# Loop replacements in an antibody Fv against a Fructobacillus DUF722 protein

The starting design was an antibody Fv set against a largely helical surface of a DUF722 domain-containing protein from Fructobacillus. All structures and binding effects here were computed, not measured.

Target: MADKIDKLFREYFSGELEKNIALRKFELRSAQSADENIGGGRVENVNNEKTKVEGVLIKEYDDQELNLLQARYNAVHDFIVDNDLELVNMLDYYYDERKHYVWTKVARLVFKSERQCQNDRDKAKYRFLLRNTWIS

Starting design: VH: EVQLLESGGGLVQPGGSLRLSCAASGFTFSDHWMMWVRQAPGKGLEWVSSILRYAFKGFYADTVKGRFTISRDNSKNTLYLQMNSLRAEDTAVYYCARLEQGDGPMYAYWGQGTLVTVSS VL: QSALTQPASVSGSPGQSITISCTGTSSEIGGNNSISWYQQHPGKAPKLMIYDVSKRPSGVSNRFSGSKSGNTASLTISGLQAEDEADYYCSSNAKALYFVFGTGTKVTVL

In silico complex, binder last:
């Protein structure tokens, strides 16, 4: 059974977390555009355009769902900076759901045993949890 | 055949901005990490930035952090480098490169480079 | 960020062997096997010659070999030929996705 950290790593490395962030931003912009279409036919005002852009940015800053998605993304992104290349490469292969790599294939790709790869993944999850206790 | 073709270089004043593109073909672009490397005239290679396969944030050399932004559009097979607040020391040929994963960098395919000149 | 240290130039006669050194810290070289060597001819992009300290990619001559000892990696070119005249760079990963290149070595064939 995958735990919350496995799910988060999978979402990060597969690009799903990026997609969800982009989707939430699109939803916030779409809601703003719908509100502002009511006025139709008026001459464009430079101040109105700047106020419209500022309104969207404030909505994004205050949105709790978007802030949580970005915080989760940043937590993984900042975590992988402090790891060696071999570990990041192994995690990148293992958590890519589009490729459906099993441990046998991941191990061959990174020239390690399956047991070593699994142990290294488990250690990485534990180190991530210690830095990011707010996620569990 | 793997091909990487950089574009968007040119002459720009200090403080200006420029966006580089790297068109990829001959491989599944979304399967690979990508990077930018630059080379000032008569000087050595300097790593600039790297990006994972699906990330919208990159990793940056200290000399460019906060001014440069790496990005990619996997649907267009294109890597980008947005360069802001340009300085004279940013003058260089900028290469786009593909990183092979596996047992480390087995090899890197490089583009031909695009020249960025920052001068008053 | 400091570049890895290489000699500015190395020269040899055709048929001889030459060695190019690349020195860094223990995190860059001594404790790190993600070390590569690139060849660059004038006006051309770099070409990968050696990776993971000593491995050759397909299509690279067995005249090129790599090794390391302590905090120094080495590229050796045996049977030196005119076409080996180029600039050579080592590279390393100090952290994941962070790369550092050496200062570069110009090889001259006499």
């Amino acid at each position: 059974m995958a735990d919350k950290i496995d799910k988060l790593f999978r979402e990060y490395f597969s690009g799903e977390l990026e997609k969800n962030i982009a989707l939430r931003k699109f939803e916030l912009r779409s809601a703003q555009s719908a509100d502002e279409n009511i006025g139709g036919g008026r001459v464009e005002n430079v101040n109105n355009e700047k106020t419209k852009v500022e309104g969207v940015l404030i909505k994004e800053y205050d949105d709790q769902e978007l802030n949580l998605l970005q915080a989760r993304y940043n937590a993984v992104h900042d975590f992988i900076v402090d790891n060696d290349l071999e570990l990041v490469n192994m995690l990148d292969y293992y958590y890519d759901e589009r490729k459906h790599y099993v441990w046998t294939k991941v191990a061959r790709l990174v020239f390690k045993s399956e047991r070593q790869c699994q142990n290294d993944r488990d250690k990485a999850k534990y180190r991530f949890l210690l830095r990011n206790t707010w996620i569990s | 055949e793997v091909q990487l073709l950089e574009s968007g270089g040119g002459l720009v004043q200090p403080g200006g901005s420029l966006r580089l593109s790297c068109a990829a073909s001959g491989f599944t672009f979304s399967d690979h990490w990508m990077m930018w490397v630059r080379q000032a005239p008569g000087k050595g290679l300097e790593w600039v930035s790297s990006i994972l396969r699906y990330a919208f944030k990159g990793f940056y050399a200290d000399t460019v952090k906060g001014r440069f932004t790496i990005s990619r559009d996997n649907s267009k097979n294109t890597l980008y480098l947005q360069m802001n607040s340009l300085r004279a020391e940013d003058t260089a040929v900028y290469y786009c490169a593909r990183l092979e994963q596996g047992d480390g960098p087995m090899y890197a395919y490089w583009g031909q480079g695009t020249l960025v000149t920052v001068s008053s | 960020q400091s570049a890895l240290t290489q000699p500015a130039s190395v020269s040899g006669s055709p048929g001889q062997s030459i060695t190019i050194s690349c020195t860094g810290t223990s995190s860059e070289i001594g404790g790190n096997n993600s070390i590569s060597w690139y060849q660059q001819h004038p006006g051309k992009a770099p070409k990968l010659m050696i990776y993971d300290v000593s491995k050759r990619p397909s299509g690279v001559s067995n005249r090129f070999s790599g090794s390391k000892s302590g905090n120094t990696a080495s590229l050796t070119i045996s049977g030196l030929q005119a076409e080996d005249e180029a600039d050579y760079y080592c590279s390393s990963n100090a952290k994941a996705l962070y790369f550092v290149f050496g200062t570069g070595t110009k090889v001259t064939v006499l």

Numbering runs sequentially along each chain, without an antibody scheme. Heavy-chain Trp33 lay against target Leu85, Val88, Asn89 and Asp92, while heavy-chain Arg53 formed salt bridges with target Asp92 and Asp96. The rest of CDR-H2 spanned target Tyr12 to Ile21 and Tyr73 to Val81, and the light chain contributed through CDR-L3. Each design was compared with the reference, the best design up to that point.

## Design 1: heavy-chain Phe56→Ile, Gly102→Leu; light-chain Leu97→Lys

Phe56 had rested on target Glu18, Ile21 and Tyr73, the Gly102 backbone had hydrogen-bonded to target Tyr93, and Leu97 had grazed target Leu85. These replacements made little difference to predicted binding, and the reference stayed.

Ile56 exchanged target Ile21 for a backbone hydrogen bond to Tyr73. Leu102 met target Lys99 instead of Tyr93, and Lys97 found no lasting partner. Gains and losses may have cancelled.

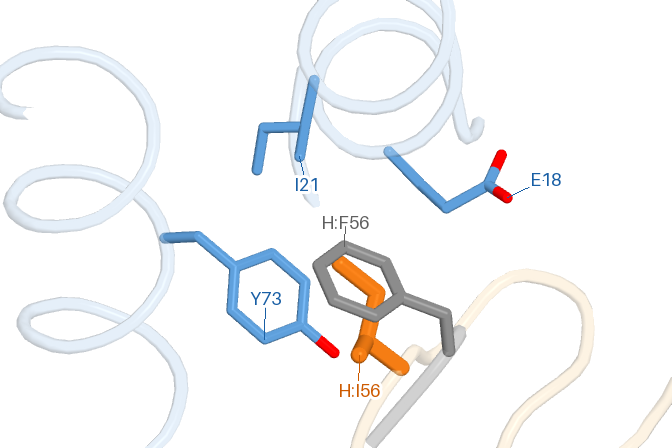
Heavy-chain Phe56→Ile beside target Glu18, Ile21 and Tyr73, with the old side chain gray, the new one orange and target residues blue. These views use one predicted model apiece and draw its polar contacts as dashes; some don't hold up in repeat predictions, and the text doesn't count them.

## Design 2: heavy-chain Phe56→Ile, Met106→Arg; light-chain Gly31→Asp, Ala94→Gly

Of these residues, only Phe56 had steadily touched the target. Benchmarked against the reference, the variant ranked higher for predicted binding, and all four replacements were carried forward.

Ile56 kept all three partners and added the backbone bond to target Tyr73. Arg106 leaned on target Leu85, Gly94 brushed target Asp84, and light-chain Asp31 made no steady contact. Covering hydrophobic Leu85 plausibly helped, though no replacement was isolated.

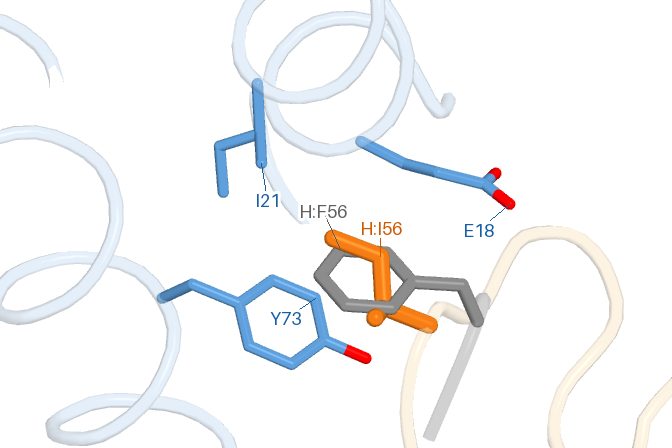
Heavy-chain Phe56→Ile with target Glu18, Ile21 and Tyr73.

## Design 3: heavy-chain Trp33→Tyr, Arg53→Tyr, Arg106→Tyr

Trp33 and Arg53 had both bonded to target Asp92, and Arg106 had touched target Leu85. What the three tyrosines did to predicted binding was weaken it greatly.

No reliable complex emerged. Tyrosine cannot form salt bridges, so leaving target Asp92 and Asp96 without their arginine was a likely cost.

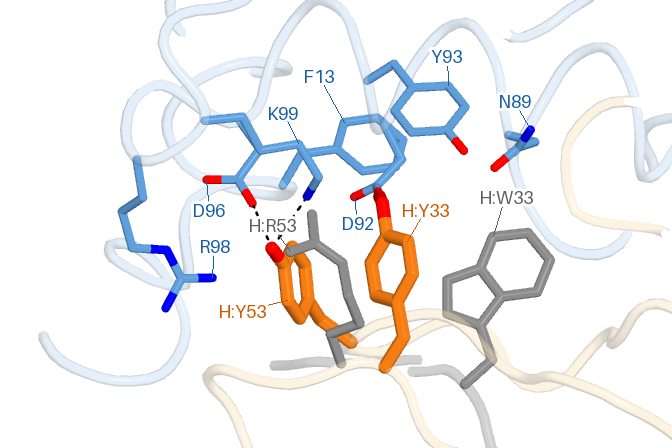
Heavy-chain Arg53→Tyr and Trp33→Tyr near target Asn89, Asp92 and Asp96.

## Design 4: heavy-chain Leu52→Pro, Tyr54→Ser, Phe59→Tyr, Gly102→Arg

Leu52 had touched target Tyr12, Tyr54 target Ser14, Gly15 and Arg98, and Phe59 target His77, Ile80 and Val81. Gly102 had bonded to target Tyr93. One would expect this variant, from the computation, to bind far more weakly.

Its placement was uncertain. Proline may have distorted CDR-H2, and serine offers much less surface than tyrosine.

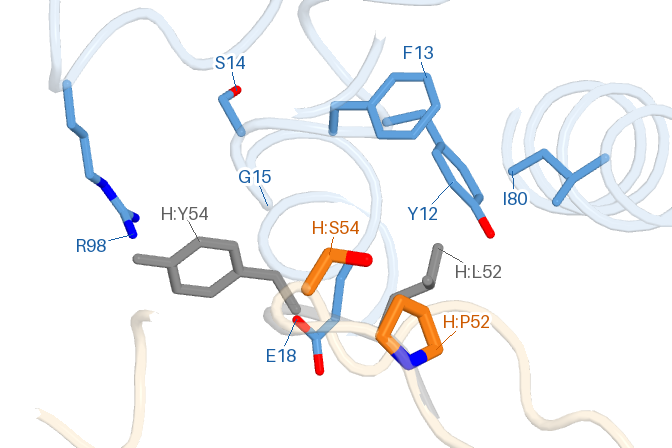
Heavy-chain Tyr54→Ser and Leu52→Pro, overlaid on the reference pose near target Tyr12, Ser14 and Arg98.

## Design 5: heavy-chain Trp33→Lys, Gly58→Asn; light-chain Gly94→Arg

Trp33 had covered the target's Leu85 to Asp92 stretch, the Gly58 backbone had bonded to target His77, and Gly94 had skimmed target Asp84. With these alterations, the modelled grip was greatly loosened.

No dependable pose was found. Lysine lacks tryptophan's flat face, and either glycine site may have lacked room for a side chain.

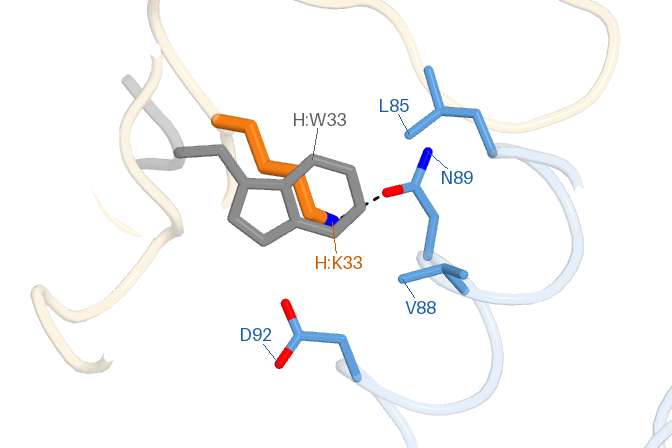
Heavy-chain Trp33→Lys with target Leu85, Val88, Asn89 and Asp92.

## Design 6: heavy-chain Ile56→Val, Lys57→Ser, Tyr107→Phe

Ile56 had touched target Glu18, Ile21 and Tyr73, and Lys57 target Tyr73, Asn74 and His77. Tyr107 had no steady partner. This set helped predicted binding and became the reference.

The backbones of Val56 and Ser57 now hydrogen-bonded to target Glu18, and Ser57 made further bonds to Glu18 and Tyr73. Phe107 stayed out of contact. Heavy-chain Tyr54 switched its hydrogen bond from target Arg98 to Asp96, and heavy-chain Pro105 reached target Leu85. Small residues probably let the loop settle around the Glu18 carboxylate.

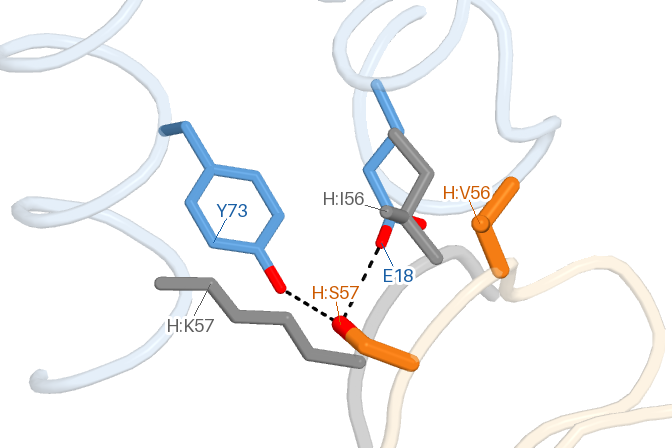
Heavy-chain Lys57→Ser and Ile56→Val by target Glu18 and Tyr73, with the earlier binder overlaid on the new pose.

## Design 7: heavy-chain Gly58→Leu; light-chain Lys95→Pro, Leu97→Pro, Tyr98→Phe

Gly58 had grazed target His77, Lys95 and Leu97 had lightly touched the target between Ile80 and Val88, and Tyr98 had rested on target Val81. Against the reference, the variant ranked far lower for predicted binding.

The complex could not be placed reliably. Two prolines may have reshaped CDR-L3, or Leu58 may have crowded the target helix.

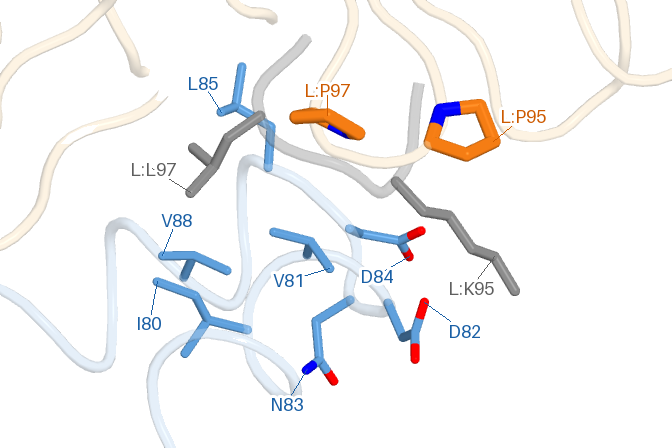
Light-chain Lys95→Pro and Leu97→Pro, overlaid on the reference pose near target Ile80 to Leu85 and Val88.

## Design 8: heavy-chain Trp33→Ser, Phe59→Leu; light-chain Leu97→Ala

Trp33 and Phe59 had together covered target Ile80, Val81, Leu85 and Val88, with Leu97 just alongside. The effect on predicted binding was a severe weakening.

No trustworthy pose remained. All three side chains shrank, probably leaving this hydrophobic patch poorly covered.

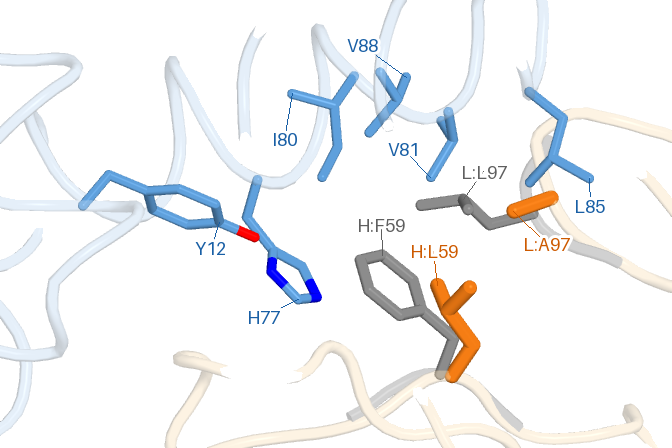
Heavy-chain Phe59→Leu and light-chain Leu97→Ala, overlaid on the reference pose near target His77, Ile80, Val81 and Leu85.

## Design 9: heavy-chain Ala55→Gly, Val56→Ile; light-chain Ala96→Gly

Ala55 had grazed target Glu18, Val56 had bonded to it, and Ala96 had skimmed target Val81 and Asn83. One would expect the variant to bind about as tightly as the reference, which was kept.

Ile56 added contact with target Lys19, and Gly96 formed backbone bonds with target Val81 and Asn83. Losing the contact between light-chain Asn93 and target Leu85 may have offset these gains.

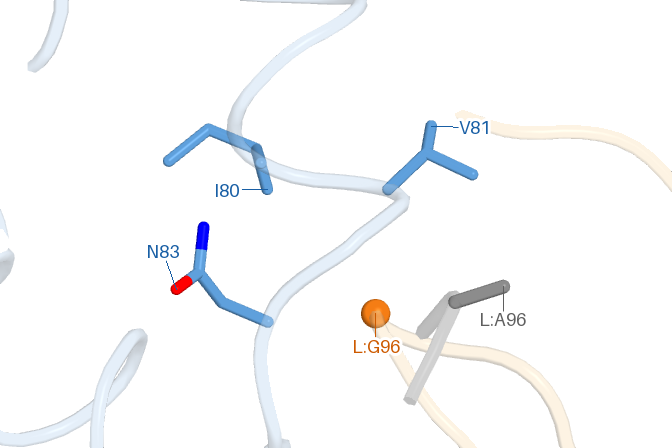
Light-chain Ala96→Gly with target Ile80, Val81 and Asn83.

## Design 10: heavy-chain Phe59→His, Gln101→Thr, Pro105→Leu; light-chain Lys95→Asn

Phe59 had lain on target His77, Ile80 and Val81, Gln101 on target Asn89, and Pro105 on target Leu85. Lys95 had brushed target Val81 to Asn83. So altered, the binder lost much of its predicted grip.

Its position was unresolved. Polar histidine probably suited the hydrophobic patch poorly, and removing proline may have relaxed CDR-H3.

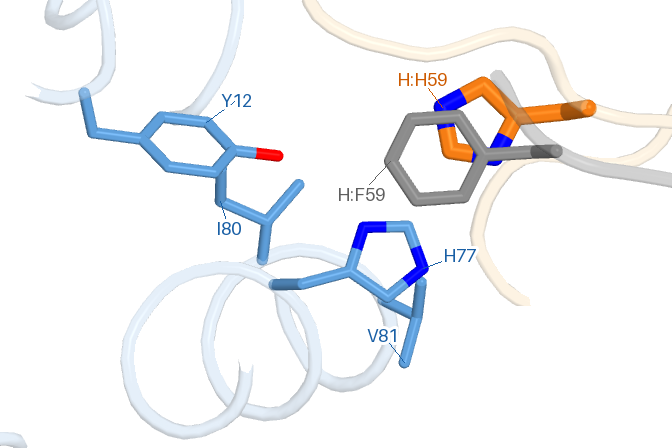
Heavy-chain Phe59→His with target Tyr12, His77, Ile80 and Val81.

## Design 11: heavy-chain Val56→His, Ser57→Lys, Gly102→Val

Val56 and Ser57 had both bonded to target Glu18, and Gly102 had skimmed target Leu109 to Phe111. These replacements hurt predicted binding and were dropped.

His56 kept its Glu18 contacts and Val102 met target Phe111, but Lys57 engaged only target Tyr73. Together with design 6, this suggested that serine's short hydroxyl served Glu18 better than a long, positive side chain.

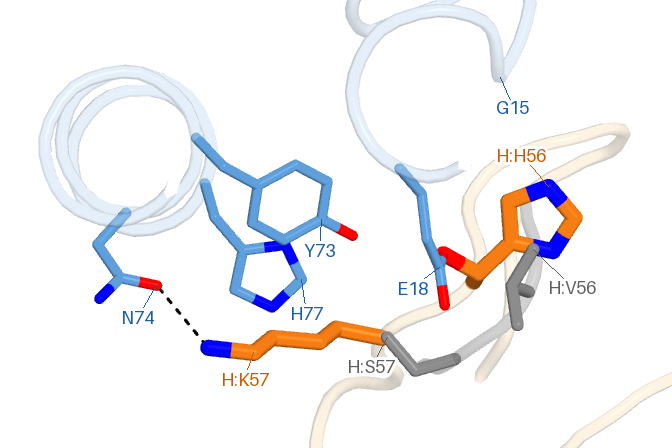
Heavy-chain Ser57→Lys and Val56→His near target Glu18, Tyr73 and His77.

## Design 12: heavy-chain Trp33→Arg, Tyr54→Asn, Val56→His

Trp33 had covered target Leu85, Val88, Asn89 and Asp92, Tyr54 target Ser14, Asp96 and Arg98, and Val56 target Glu18. The variant ranked about level for predicted binding, so the reference stood.

Arg33 formed a salt bridge with target Asp92 and hydrogen bonds to Asn89 and Tyr93. Asn54 retained only target Ser14, and His56 touched target Gly15 and Glu18. Heavy-chain Ser30 and Asp31 also gained hydrogen bonds. Polar contacts apparently made up for lost packing on target Leu85, with arginine's flat, multiply bonding tip perhaps offering what lysine could not.

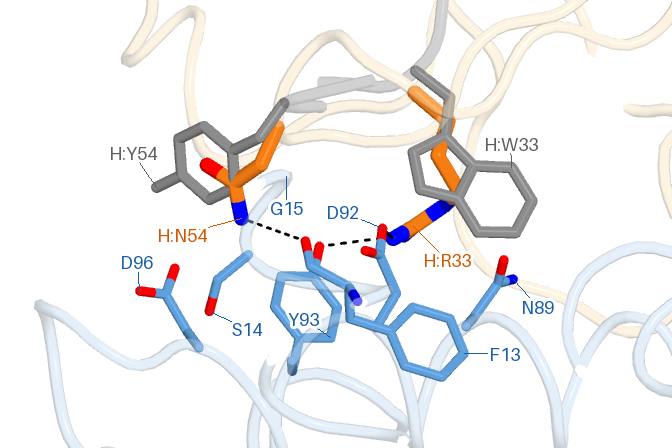
Heavy-chain Trp33→Arg and Tyr54→Asn near target Ser14, Asn89, Asp92 and Tyr93.

## Design 13: heavy-chain Leu52→Ile, Gly58→Lys; light-chain Gly94→Asp

Leu52 had rested on target Phe13, Gly58 had grazed target His77, and Gly94 had no steady partner. What these replacements did was sharply weaken predicted binding.

Ile52 touched target Phe13 and Asp92, Lys58 only brushed target Glu18 and His77, and Asp94 stayed free. Heavy-chain Val56 and Ser57 both lost their backbone bonds to Glu18, suggesting that branching at 52 or bulk at 58 had displaced the loop.

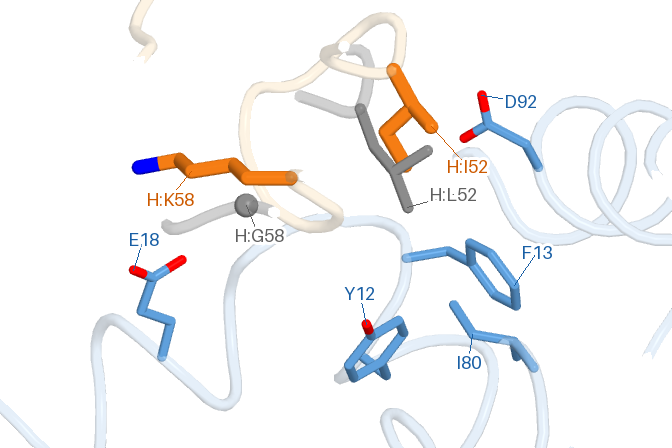
Heavy-chain Leu52→Ile and Gly58→Lys near target Tyr12, Phe13, Glu18 and Asp92.

## Design 14: heavy-chain Trp33→Val, Gly102→Asp; light-chain Asn93→Tyr

Trp33 had bonded to target Asp92 and shared target Leu85 with Asn93, while Gly102 had lain near target Phe111. One would expect much weaker binding from this variant.

The model gave no reliable arrangement. Valine offers neither tryptophan's breadth nor arginine's hydrogen bonds, a plausible but unisolated cause.

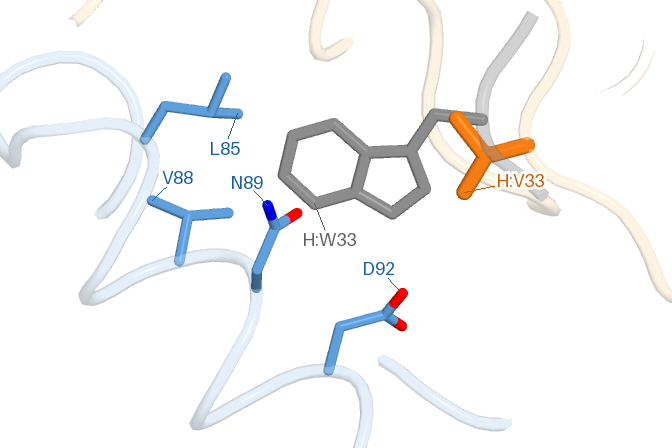
Heavy-chain Trp33→Val with target Leu85, Val88, Asn89 and Asp92.

## Design 15: heavy-chain Asp31→Tyr, Gly102→Ser; light-chain Asn93→Arg, Gly94→Leu

Asp31 had formed a salt bridge with target Lys99, Gly102 had skimmed target Leu109 to Phe111, and Asn93 had touched target Leu85. Gly94 had been free. The alterations loosened the predicted grip and were discarded.

Tyr31 packed against and hydrogen-bonded to target Lys99, Ser102 grazed target Phe111, Arg93 kept target Leu85, and Leu94 found no partner. The missing charge pair was a likely cost.

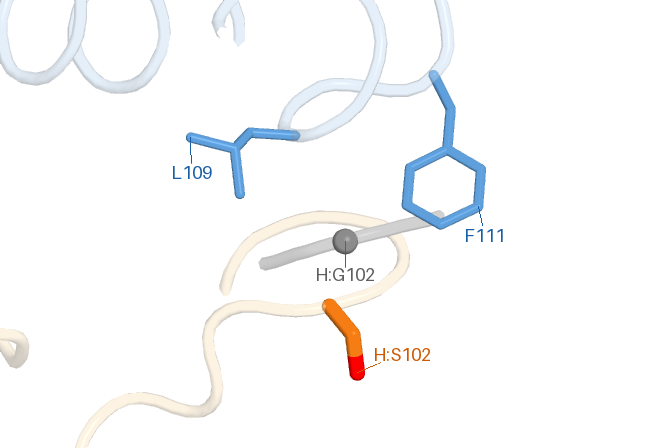
Heavy-chain Gly102→Ser with target Leu109 and Phe111.

## Design 16: heavy-chain Val56→Ile, Ala108→Asp; light-chain Asn93→Ser

Val56 had engaged target Glu18, Asn93 had touched target Leu85, and Ala108 had no steady contact. These replacements helped predicted binding, and all were carried forward.

Ile56 and Ser93 kept the same partners, and Asp108 made none. Light-chain Ala96 gained packing on target Leu85, although light-chain Asp52 came near the like-charged target Glu86. The contacts did not clearly explain the gain.

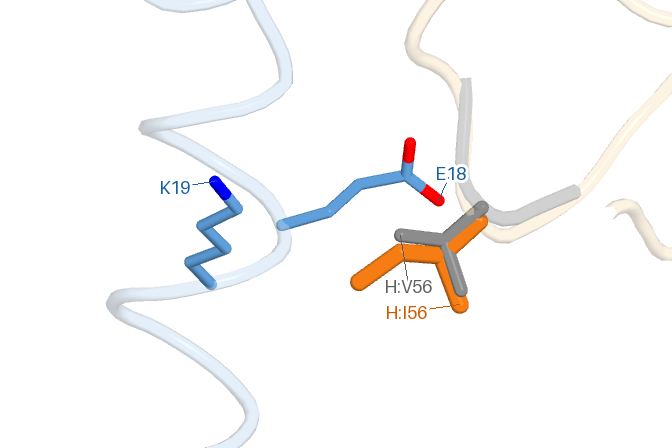
Heavy-chain Val56→Ile with target Glu18 and Lys19.

## Design 17: heavy-chain Leu52→Val, Ile56→Asn, Phe59→Ser

Leu52 had lain on target Tyr12 and Phe13, Ile56 on target Glu18, and Phe59 on target His77, Ile80 and Val81. Benchmarked against the reference, the variant fell far behind in predicted binding.

No credible pose formed, probably because CDR-H2 lost hydrophobic surface at three places at once.

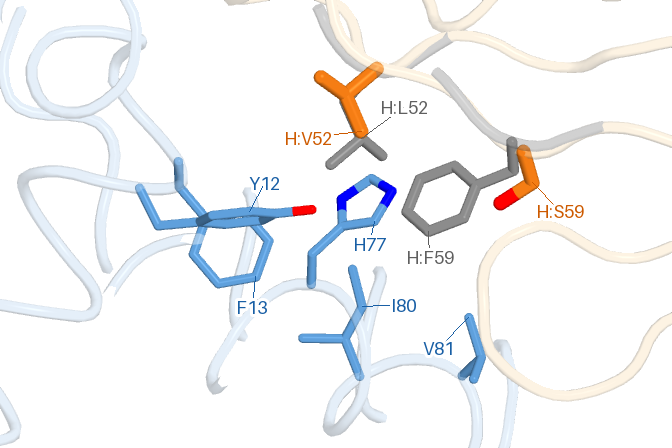
Heavy-chain Phe59→Ser and Leu52→Val, overlaid on the reference pose near target Tyr12, Phe13, Ile80 and Val81.

## The resulting design

Design 16 was the best overall, with a confidently modelled interface and far better predicted binding than the start. It carried heavy-chain Phe56→Ile, Lys57→Ser, Met106→Arg, Tyr107→Phe and Ala108→Asp, and light-chain Gly31→Asp, Asn93→Ser and Ala94→Gly.

Final design: VH: EVQLLESGGGLVQPGGSLRLSCAASGFTFSDHWMMWVRQAPGKGLEWVSSILRYAISGFYADTVKGRFTISRDNSKNTLYLQMNSLRAEDTAVYYCARLEQGDGPRFDYWGQGTLVTVSS VL: QSALTQPASVSGSPGQSITISCTGTSSEIGDNNSISWYQQHPGKAPKLMIYDVSKRPSGVSNRFSGSKSGNTASLTISGLQAEDEADYYCSSSGKALYFVFGTGTKVTVL

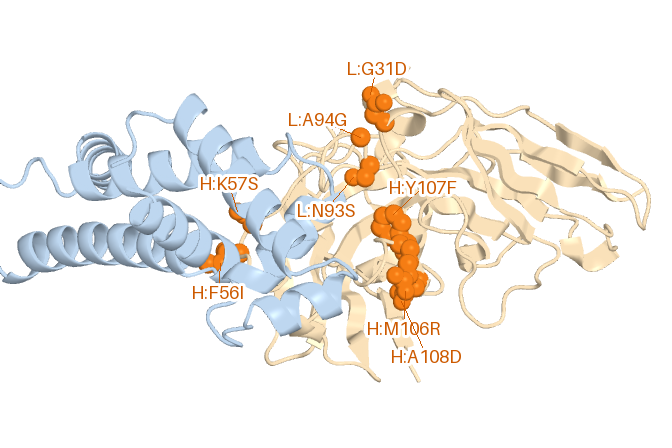
The whole final complex, target pale blue and binder pale orange, with side chains that differ from the start as orange spheres.

## What this target wants from a binder

The predictions favored hydrophobic cover for target Ile80, Val81, Leu85 and Val88, supplied by heavy-chain Trp33, Phe59 and Pro105 together with CDR-L3, and heavy-chain Leu52 against target Tyr12 and Phe13. They favored complementary charges nearby: heavy-chain Arg53 for target Asp92 and Asp96, and heavy-chain Asp31 for target Lys99. Target Glu18 was best served by a compact aliphatic residue at heavy-chain 56 followed by Ser57, with both backbones bonding to it.

Every design that replaced heavy-chain Leu52, Gly58 or Phe59 was predicted to bind far worse. So was every design that replaced heavy-chain Trp33, except the one with arginine. Prolines in CDR-L3 also looked risky. Because replacements always came in groups, these preferences remain inferences about the individual positions.